# Fitting a nanobody to the helical face of a DUF541 protein

Exposed helices pose a mixed chemical problem: a binder must cover their nonpolar side chains while accommodating the charges alongside. On this DUF541 domain-containing protein from Priestia, the site combined leucines and threonines with several acidic residues and an arginine.

Target sequence: MNTMLLEGEGTAVMEPDQASLIIGIVTNNKSPVKAQEENTTRSHNVIRALKTLGISEQNIRTSSYSIYPRYDYIEGVSTLKDYEVQHLLLVTVKDLSLLGLVYETALENGATTTHSMRLSLSNTETTYEEALSNALLGVQHKARSLSKSIGVKVNPIPLKIVERRIEEGTVFTPFAQKALSAEGGPPIEKGELTITAYVKALFHYVY

Starting nanobody: QVQLQESGGGLVQAGGSLRLSCAASGNTSSLNIMGWYRQAPGKEREFVAAITGSGRTYYADSVKGRFTISRDNAKNTVYLQMNSLKPEDTAVYYCASPNPSYWGQGTQVTVSS

Here is the predicted structure of the unmutated complex.
Amino acid sequence: MNTMLLEGEGTAVMEPDQASLIIGIVTNNKSPVKAQEENTTRSHNVIRALKTLGISEQNIRTSSYSIYPRYDYIEGVSTLKDYEVQHLLLVTVKDLSLLGLVYETALENGATTTHSMRLSLSNTETTYEEALSNALLGVQHKARSLSKSIGVKVNPIPLKIVERRIEEGTVFTPFAQKALSAEGGPPIEKGELTITAYVKALFHYVY
Amino acid sequence: QVQLQESGGGLVQAGGSLRLSCAASGNTSSLNIMGWYRQAPGKEREFVAAITGSGRTYYADSVKGRFTISRDNAKNTVYLQMNSLKPEDTAVYYCASPNPSYWGQGTQVTVSS
Repeated sequence: MNTMLLEGEGTAVMEPDQASLIIGIVTNNKSPVKAQEENTTRSHNVIRALKTLGISEQNIRTSSYSIYPRYDYIEGVSTLKDYEVQHLLLVTVKDLSLLGLVYETALENGATTTHSMRLSLSNTETTYEEALSNALLGVQHKARSLSKSIGVKVNPIPLKIVERRIEEGTVFTPFAQKALSAEGGPPIEKGELTITAYVKALFHYVY
Repeated sequence: QVQLQESGGGLVQAGGSLRLSCAASGNTSSLNIMGWYRQAPGKEREFVAAITGSGRTYYADSVKGRFTISRDNAKNTVYLQMNSLKPEDTAVYYCASPNPSYWGQGTQVTVSS
């Protein structure tokens, strides 16, 4: 039987619709117990304030929690300075227009640092279906092109289609200005996220 | 210690307007961010609008362009002007501050079709 087995890929793009933030609570004290107690109080205040804004519990998670000594170095001699407790929260914000409010609320309630923000997608299924359709169109085009090169006629309707599902696409991380904007939050260039789909398709051809 | 009291709720026809007020009393110097939240029967409480001490405003997508939050610092009062009301806006509306977490007792808004 005269057949071609061809691979193709297709893409689709969409703008991100949510963000993940790292919000840090950092406390220092010569007593590690006191540094930890202060951190516990500030962390509870931050978490409670974010929940009051309507951020659900599943969107506020501890990313890391550490306690470590800090030293001063004077002429090669290390002297214990204090202890630092660092509690990092991973916060998912599902409405990008509220990013400024989340930042202001966290800082007012005891957060000491904010770390990298990452933009992402809440749902990729519709865009993946678009990418998959584009992949199929691409492999059909390849089949027609090859049939011209070898002097045959291809049926553009495949005998078989195999979807090859690959792990999720890349999340774009924008450069953000450090200062809050007039709209309450860092100015953000969203960019586009590319979703890719892959197919294999079997085509029948005749002379 | 702060107490928050909402007022201005009521029954209104779709397309109508209401203005909610949230009067703060007690040690109000600690209040900075103030917000409005709402809860329909059988649903979770949801964010509506917030205003910061610097005057920045934030709105849920469902109310943008229809609702306006404002504050009068001389009266320690926050307002929610609600225009073009829809039956979906029917809920108990709460005034709140996130730190310390203070909540009002709520005022009912009912929008009839």

Numbering runs sequentially along each chain, without an antibody scheme. All structures and outcomes here were computed, and none was tested at the bench. Each step made one substitution in the template, the best design up to that point.

## 1. S97K

The binder's Ser97, in CDR3, only grazed the target's Thr52. With lysine there, predicted binding improved, and S97K entered the template.

Lys97 found no stable partner, while the binder's Tyr58 and Ser101 lost packing against the target's Gly184 and Arg48, respectively. The contacts did not explain the gain, though added positive charge may have suited this largely acidic site.

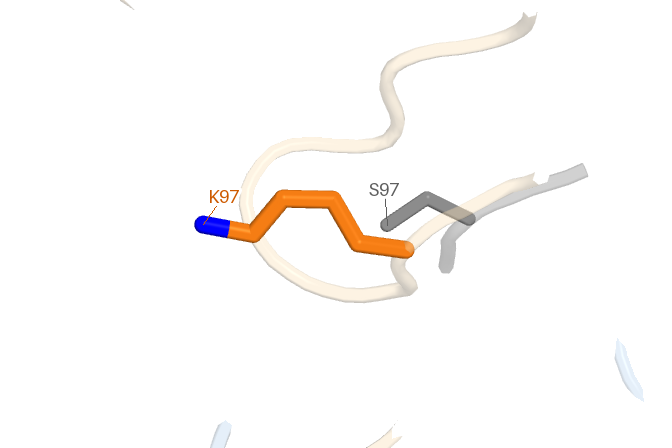
S97K, with the old side chain in gray and the new in orange; target residues, blue in these close-ups, were too distant to draw. In every panel, a dashed line is a polar contact in that particular model; the description keeps to bonds found in a majority of the models.

## 2. Y58I

In CDR2, Tyr58 lay against the target's Leu98, Gly100 and Leu101 and hydrogen-bonded to its Glu104. Isoleucine made predicted binding far weaker.

The variant had no reliable docked position. Isoleucine kept the nonpolar character but gave up both the flat ring and the hydroxyl, either of which could have mattered.

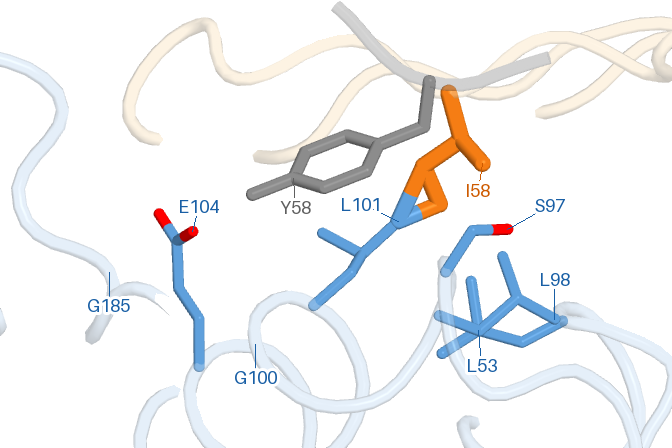
Y58I with target residues Leu53, Ser97, Leu98, Gly100, Leu101 and Glu104.

## 3. Y58L

Leucine next replaced the same tyrosine, which covered the target's Leu98, Gly100 and Leu101 and reached its Glu104. This variant greatly underperformed the template in silico.

Again, no convincing complex emerged. Moving the branch point along the side chain did not help, suggesting that hydrophobicity alone was insufficient.

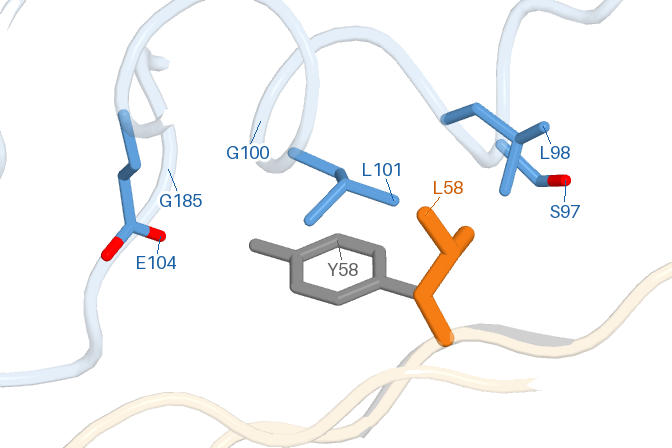
Y58L, overlaid on the template's pose, with target residues including Leu98, Gly100, Leu101 and Glu104.

## 4. N32K

Asn32, in CDR1, rested against the target's Glu108. Changing it to lysine left predicted binding essentially unchanged, so the template kept asparagine.

Lys32 also packed against Glu108 but formed no salt bridge. An exposed, flexible lysine may gain little from a nearby carboxylate when water solvates both well.

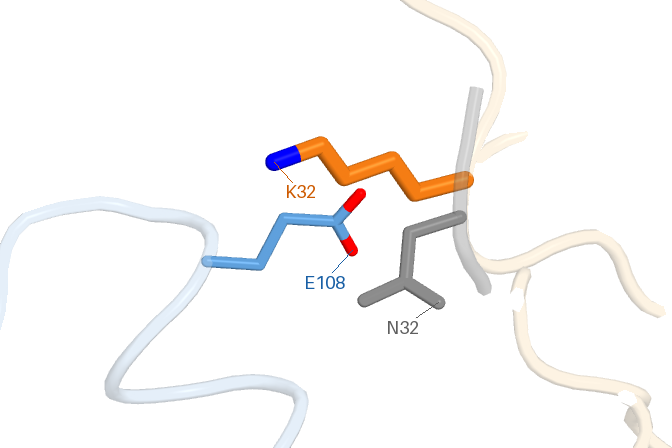
N32K beside the target's Glu108.

## 5. N32D

Aspartate, almost identical in shape to asparagine, then took the place of Asn32 next to the target's Glu108. Predicted binding was sharply reduced.

The binder could not be placed with confidence. Since the larger lysine had been tolerated, repulsion between two carboxylates was a likelier cause than poor fit.

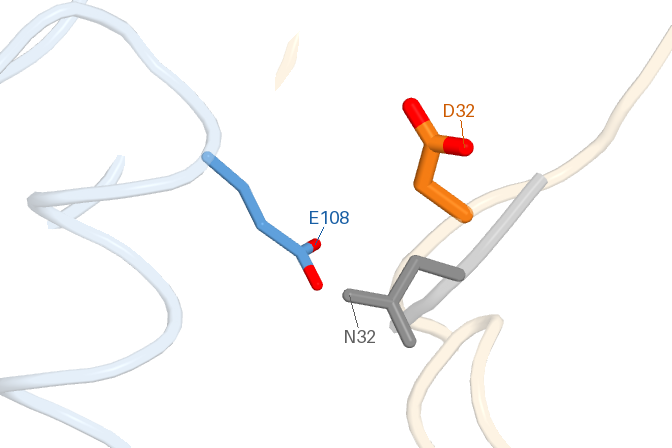
N32D beside the target's Glu108.

## 6. N99L

The CDR3 residue Asn99 packed against the target's Asn109. With leucine in its place, predicted binding was weaker.

Leu99 kept that contact and also reached the target's Asn45, Arg48 and Ala49, but the binder's Pro98 lost its packing on the target's Thr105. The longer list of neighbors was mostly polar, probably poor company for leucine, and the loop may have shifted to accommodate it.

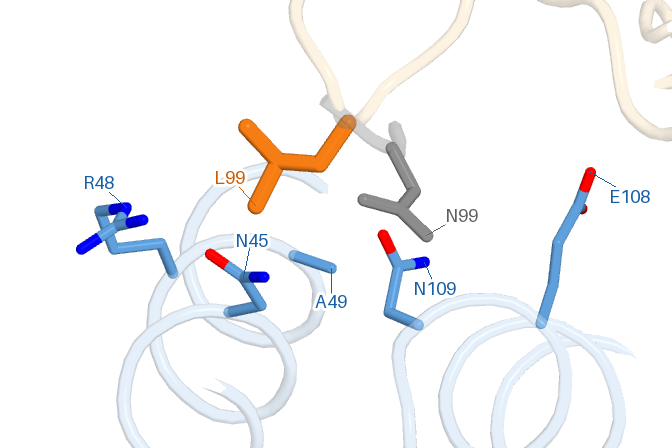
N99L among the target's Asn45, Arg48, Ala49, Glu108 and Asn109.

## 7. A50L

Ala50, at the start of CDR2, set its methyl group against the target's Leu101. Enlarging it to leucine greatly reduced predicted binding.

No dependable pose remained to inspect. Alanine plausibly already filled the available space, so that extra carbons would have held the surfaces apart.

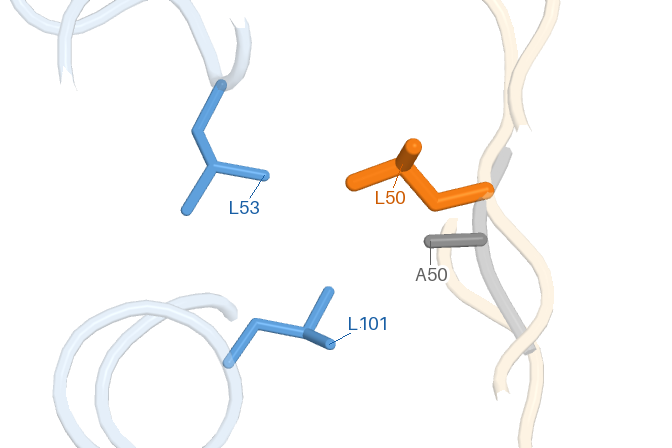
A50L near the target's Leu53 and Leu101.

## 8. I33F

Ile33, in CDR1, packed against the target's Glu104, Thr105 and Glu108, and its backbone hydrogen-bonded to Glu108. The phenylalanine variant underperformed in silico by a wide margin.

Its placement on the target was uncertain. A large, rigid ring may not have fitted where the compact isoleucine lay against the helix.

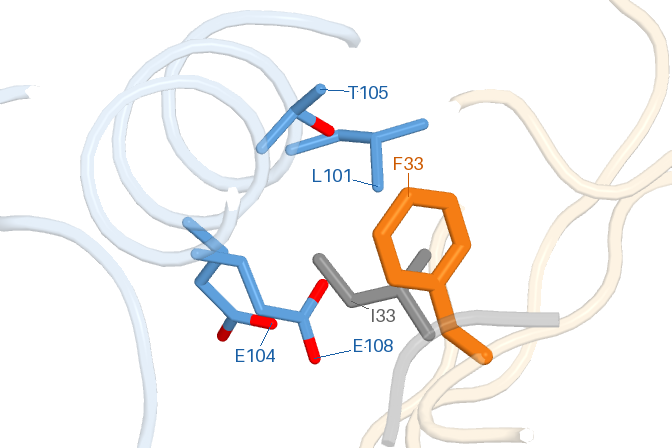
I33F with the target's Leu101, Glu104, Thr105 and Glu108.

## 9. S101E

Ser101, in CDR3, made only glancing contact with the target's Arg48 and Thr52. Glutamate there reduced predicted binding.

Glu101 hydrogen-bonded to Thr52 but formed no salt bridge with Arg48. That bond may not have repaid the cost of ordering and partly desolvating a long, charged side chain.

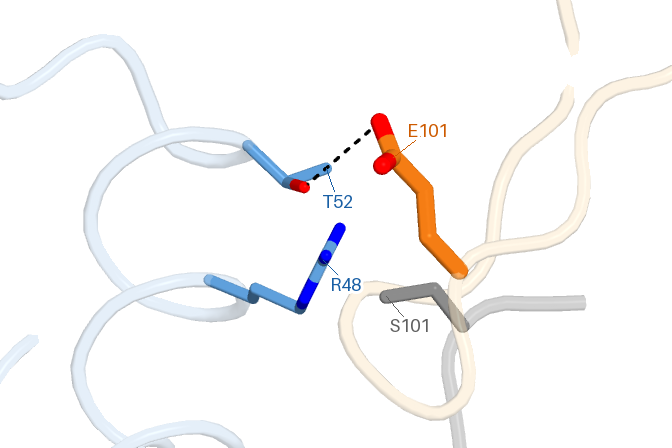
S101E with the target's Arg48 and Thr52.

## 10. I33L

The binder's Ile33, which spanned the target's Glu104, Thr105 and Glu108, was exchanged for its isomer leucine. Predicted binding became much weaker.

Leu33 touched the target's Leu101 and Thr105, losing both glutamate contacts and the backbone hydrogen bond. The binder's Pro98 also came away from Thr105. With size and hydrophobicity conserved, isoleucine's branching close to the backbone appeared to be what mattered.

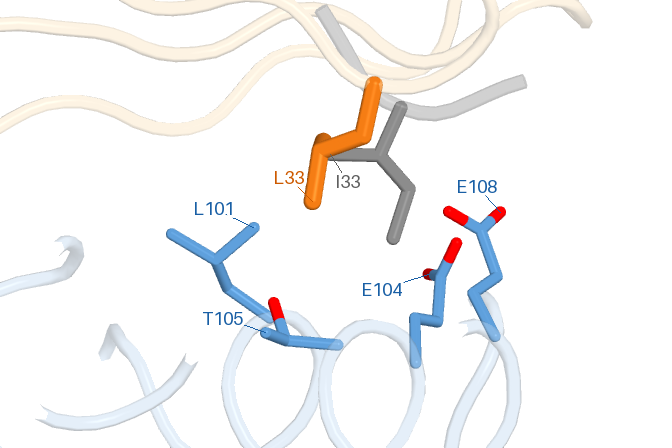
I33L with the target's Leu101, Glu104, Thr105 and Glu108.

## 11. Y58D

Aspartate was substituted for Tyr58, the binder's link to the target's Leu98, Gly100, Leu101 and Glu104. The result was a large reduction in predicted binding.

No credible pose was found. Aspartate would have left the nonpolar patch uncovered and brought negative charge toward Glu104. Like isoleucine and leucine, it lacked tyrosine's combination of ring and hydrogen-bond donor.

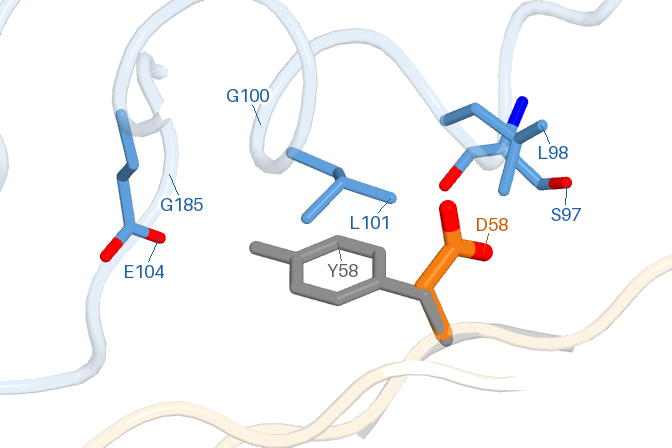
Y58D, overlaid on the template's pose, with target residues including Leu98, Gly100, Leu101 and Glu104.

## 12. N99E

Glutamate replaced the binder's Asn99, whose contact was with the target's Asn109. This design underperformed the template in silico.

Glu99 packed against the target's Asn45, Arg48, Ala49 and Asn109 and formed a salt bridge with Arg48, while the binder's Lys97 gained one with the target's Glu108. As with leucine, however, the binder's Pro98 left the target's Thr105. Two chemically different replacements thus behaved alike, suggesting that the compact asparagine seated the loop better.

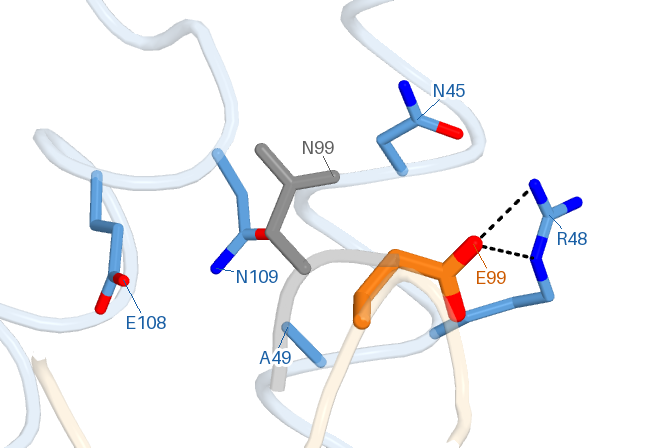
N99E among the target's Asn45, Arg48, Ala49, Glu108 and Asn109.

## 13. I33K

Lysine was placed at binder position 33, where isoleucine contacted the target's Thr105 and its flanking Glu104 and Glu108. Predicted binding was far weaker.

The complex could not be modelled confidently. Even a complementary charge apparently could not replace isoleucine's shape, consistent with the phenylalanine and leucine results.

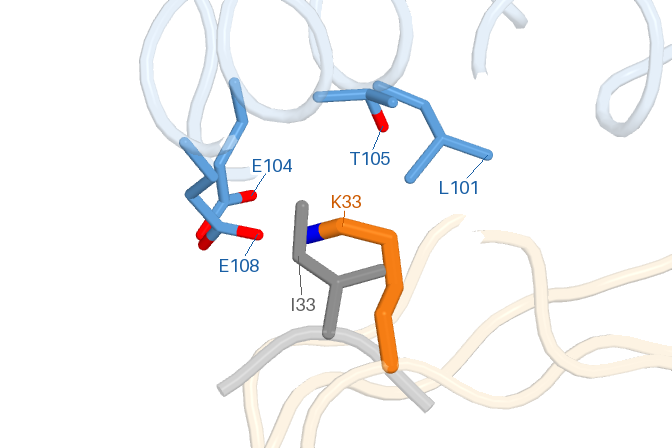
I33K with the target's Leu101, Glu104, Thr105 and Glu108.

## 14. R56K

Arg56, in CDR2, leaned on Gly184 in a target loop. With lysine, predicted binding stayed about the same, and the template retained arginine.

Lys56 had no persistent target contact, so the loop contact probably contributed little. The binder's Pro98 again lost its packing on the target's Thr105, a caution against blaming that loss alone for the results at position 99.

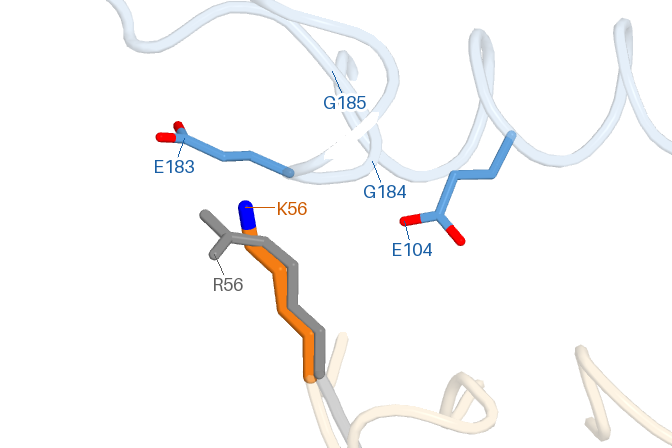
R56K near the target's Glu104, Glu183, Gly184 and Gly185.

## 15. S101D

The binder's Ser101, in light contact with the target's Arg48 and Thr52, was changed to aspartate. Predicted binding was stronger, and S101D joined the template.

Asp101 itself only brushed Arg48. Elsewhere, the binder's Phe47 gained packing on the target's Leu53, its Lys64 formed a salt bridge with the target's Asp95, and its Asn99 shifted its packing from the target's Asn109 to Arg48. Because glutamate had underperformed here, charge alone was no explanation. The shorter side chain may have let the loop, and with it the whole binder, settle differently.

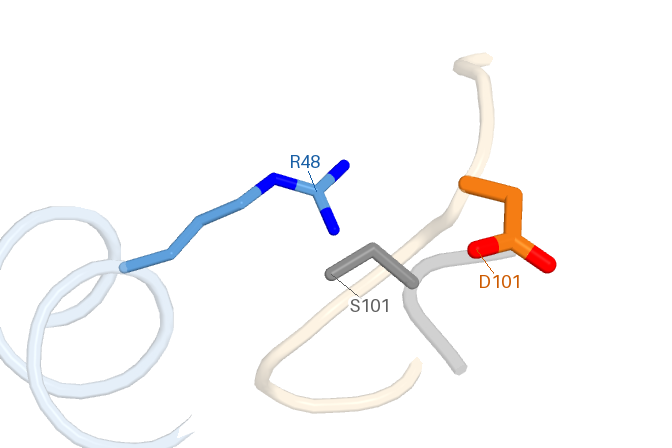
S101D near the target's Arg48, with the previous binder overlaid on the new pose.

## The resulting design

The best design overall carried S97K + S101D. It far outperformed the starting nanobody in silico, although confidence in its modelled interface was only moderate.

Final nanobody: QVQLQESGGGLVQAGGSLRLSCAASGNTSSLNIMGWYRQAPGKEREFVAAITGSGRTYYADSVKGRFTISRDNAKNTVYLQMNSLKPEDTAVYYCAKPNPDYWGQGTQVTVSS

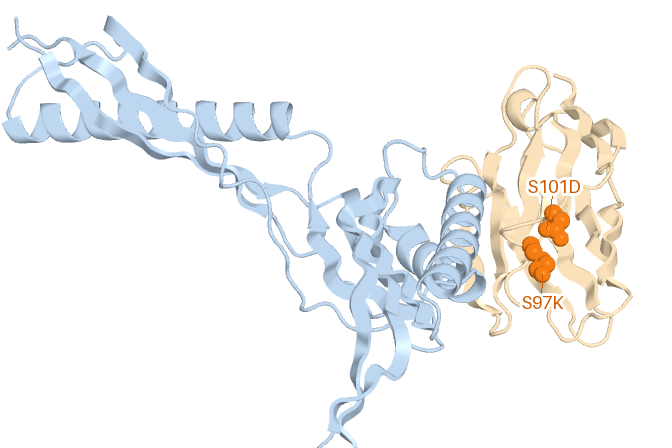
The final complex, with the target in pale blue, the binder in pale orange and the S97K and S101D side chains as orange spheres.

## What this target asks of a binder

The predictions favored preserving a closely fitted core on the target helix running from Leu98 to Glu108. That meant binder Tyr58, with a ring to cover the target's Leu101 and a hydroxyl for its Glu104; Ile33, with its particular branching against the target's Thr105; and a small Ala50 facing Leu101. In the final model, the binder's Phe47 covered the target's leucines, and its Tyr37, Pro98 and Trp103 met the target's Thr52, though none of these four was varied.

Around that core, the predictions favored lysine at binder position 97, asparagine at 99 and the short aspartate at 101. Position 32 accepted asparagine or lysine, and position 56 arginine or lysine. They argued against an acid at 32, bulk at 50, leucine or glutamate at 99, glutamate at 101, and every replacement tried at 33 and 58. Extra contacts, even salt bridges, did not by themselves mean stronger predicted binding.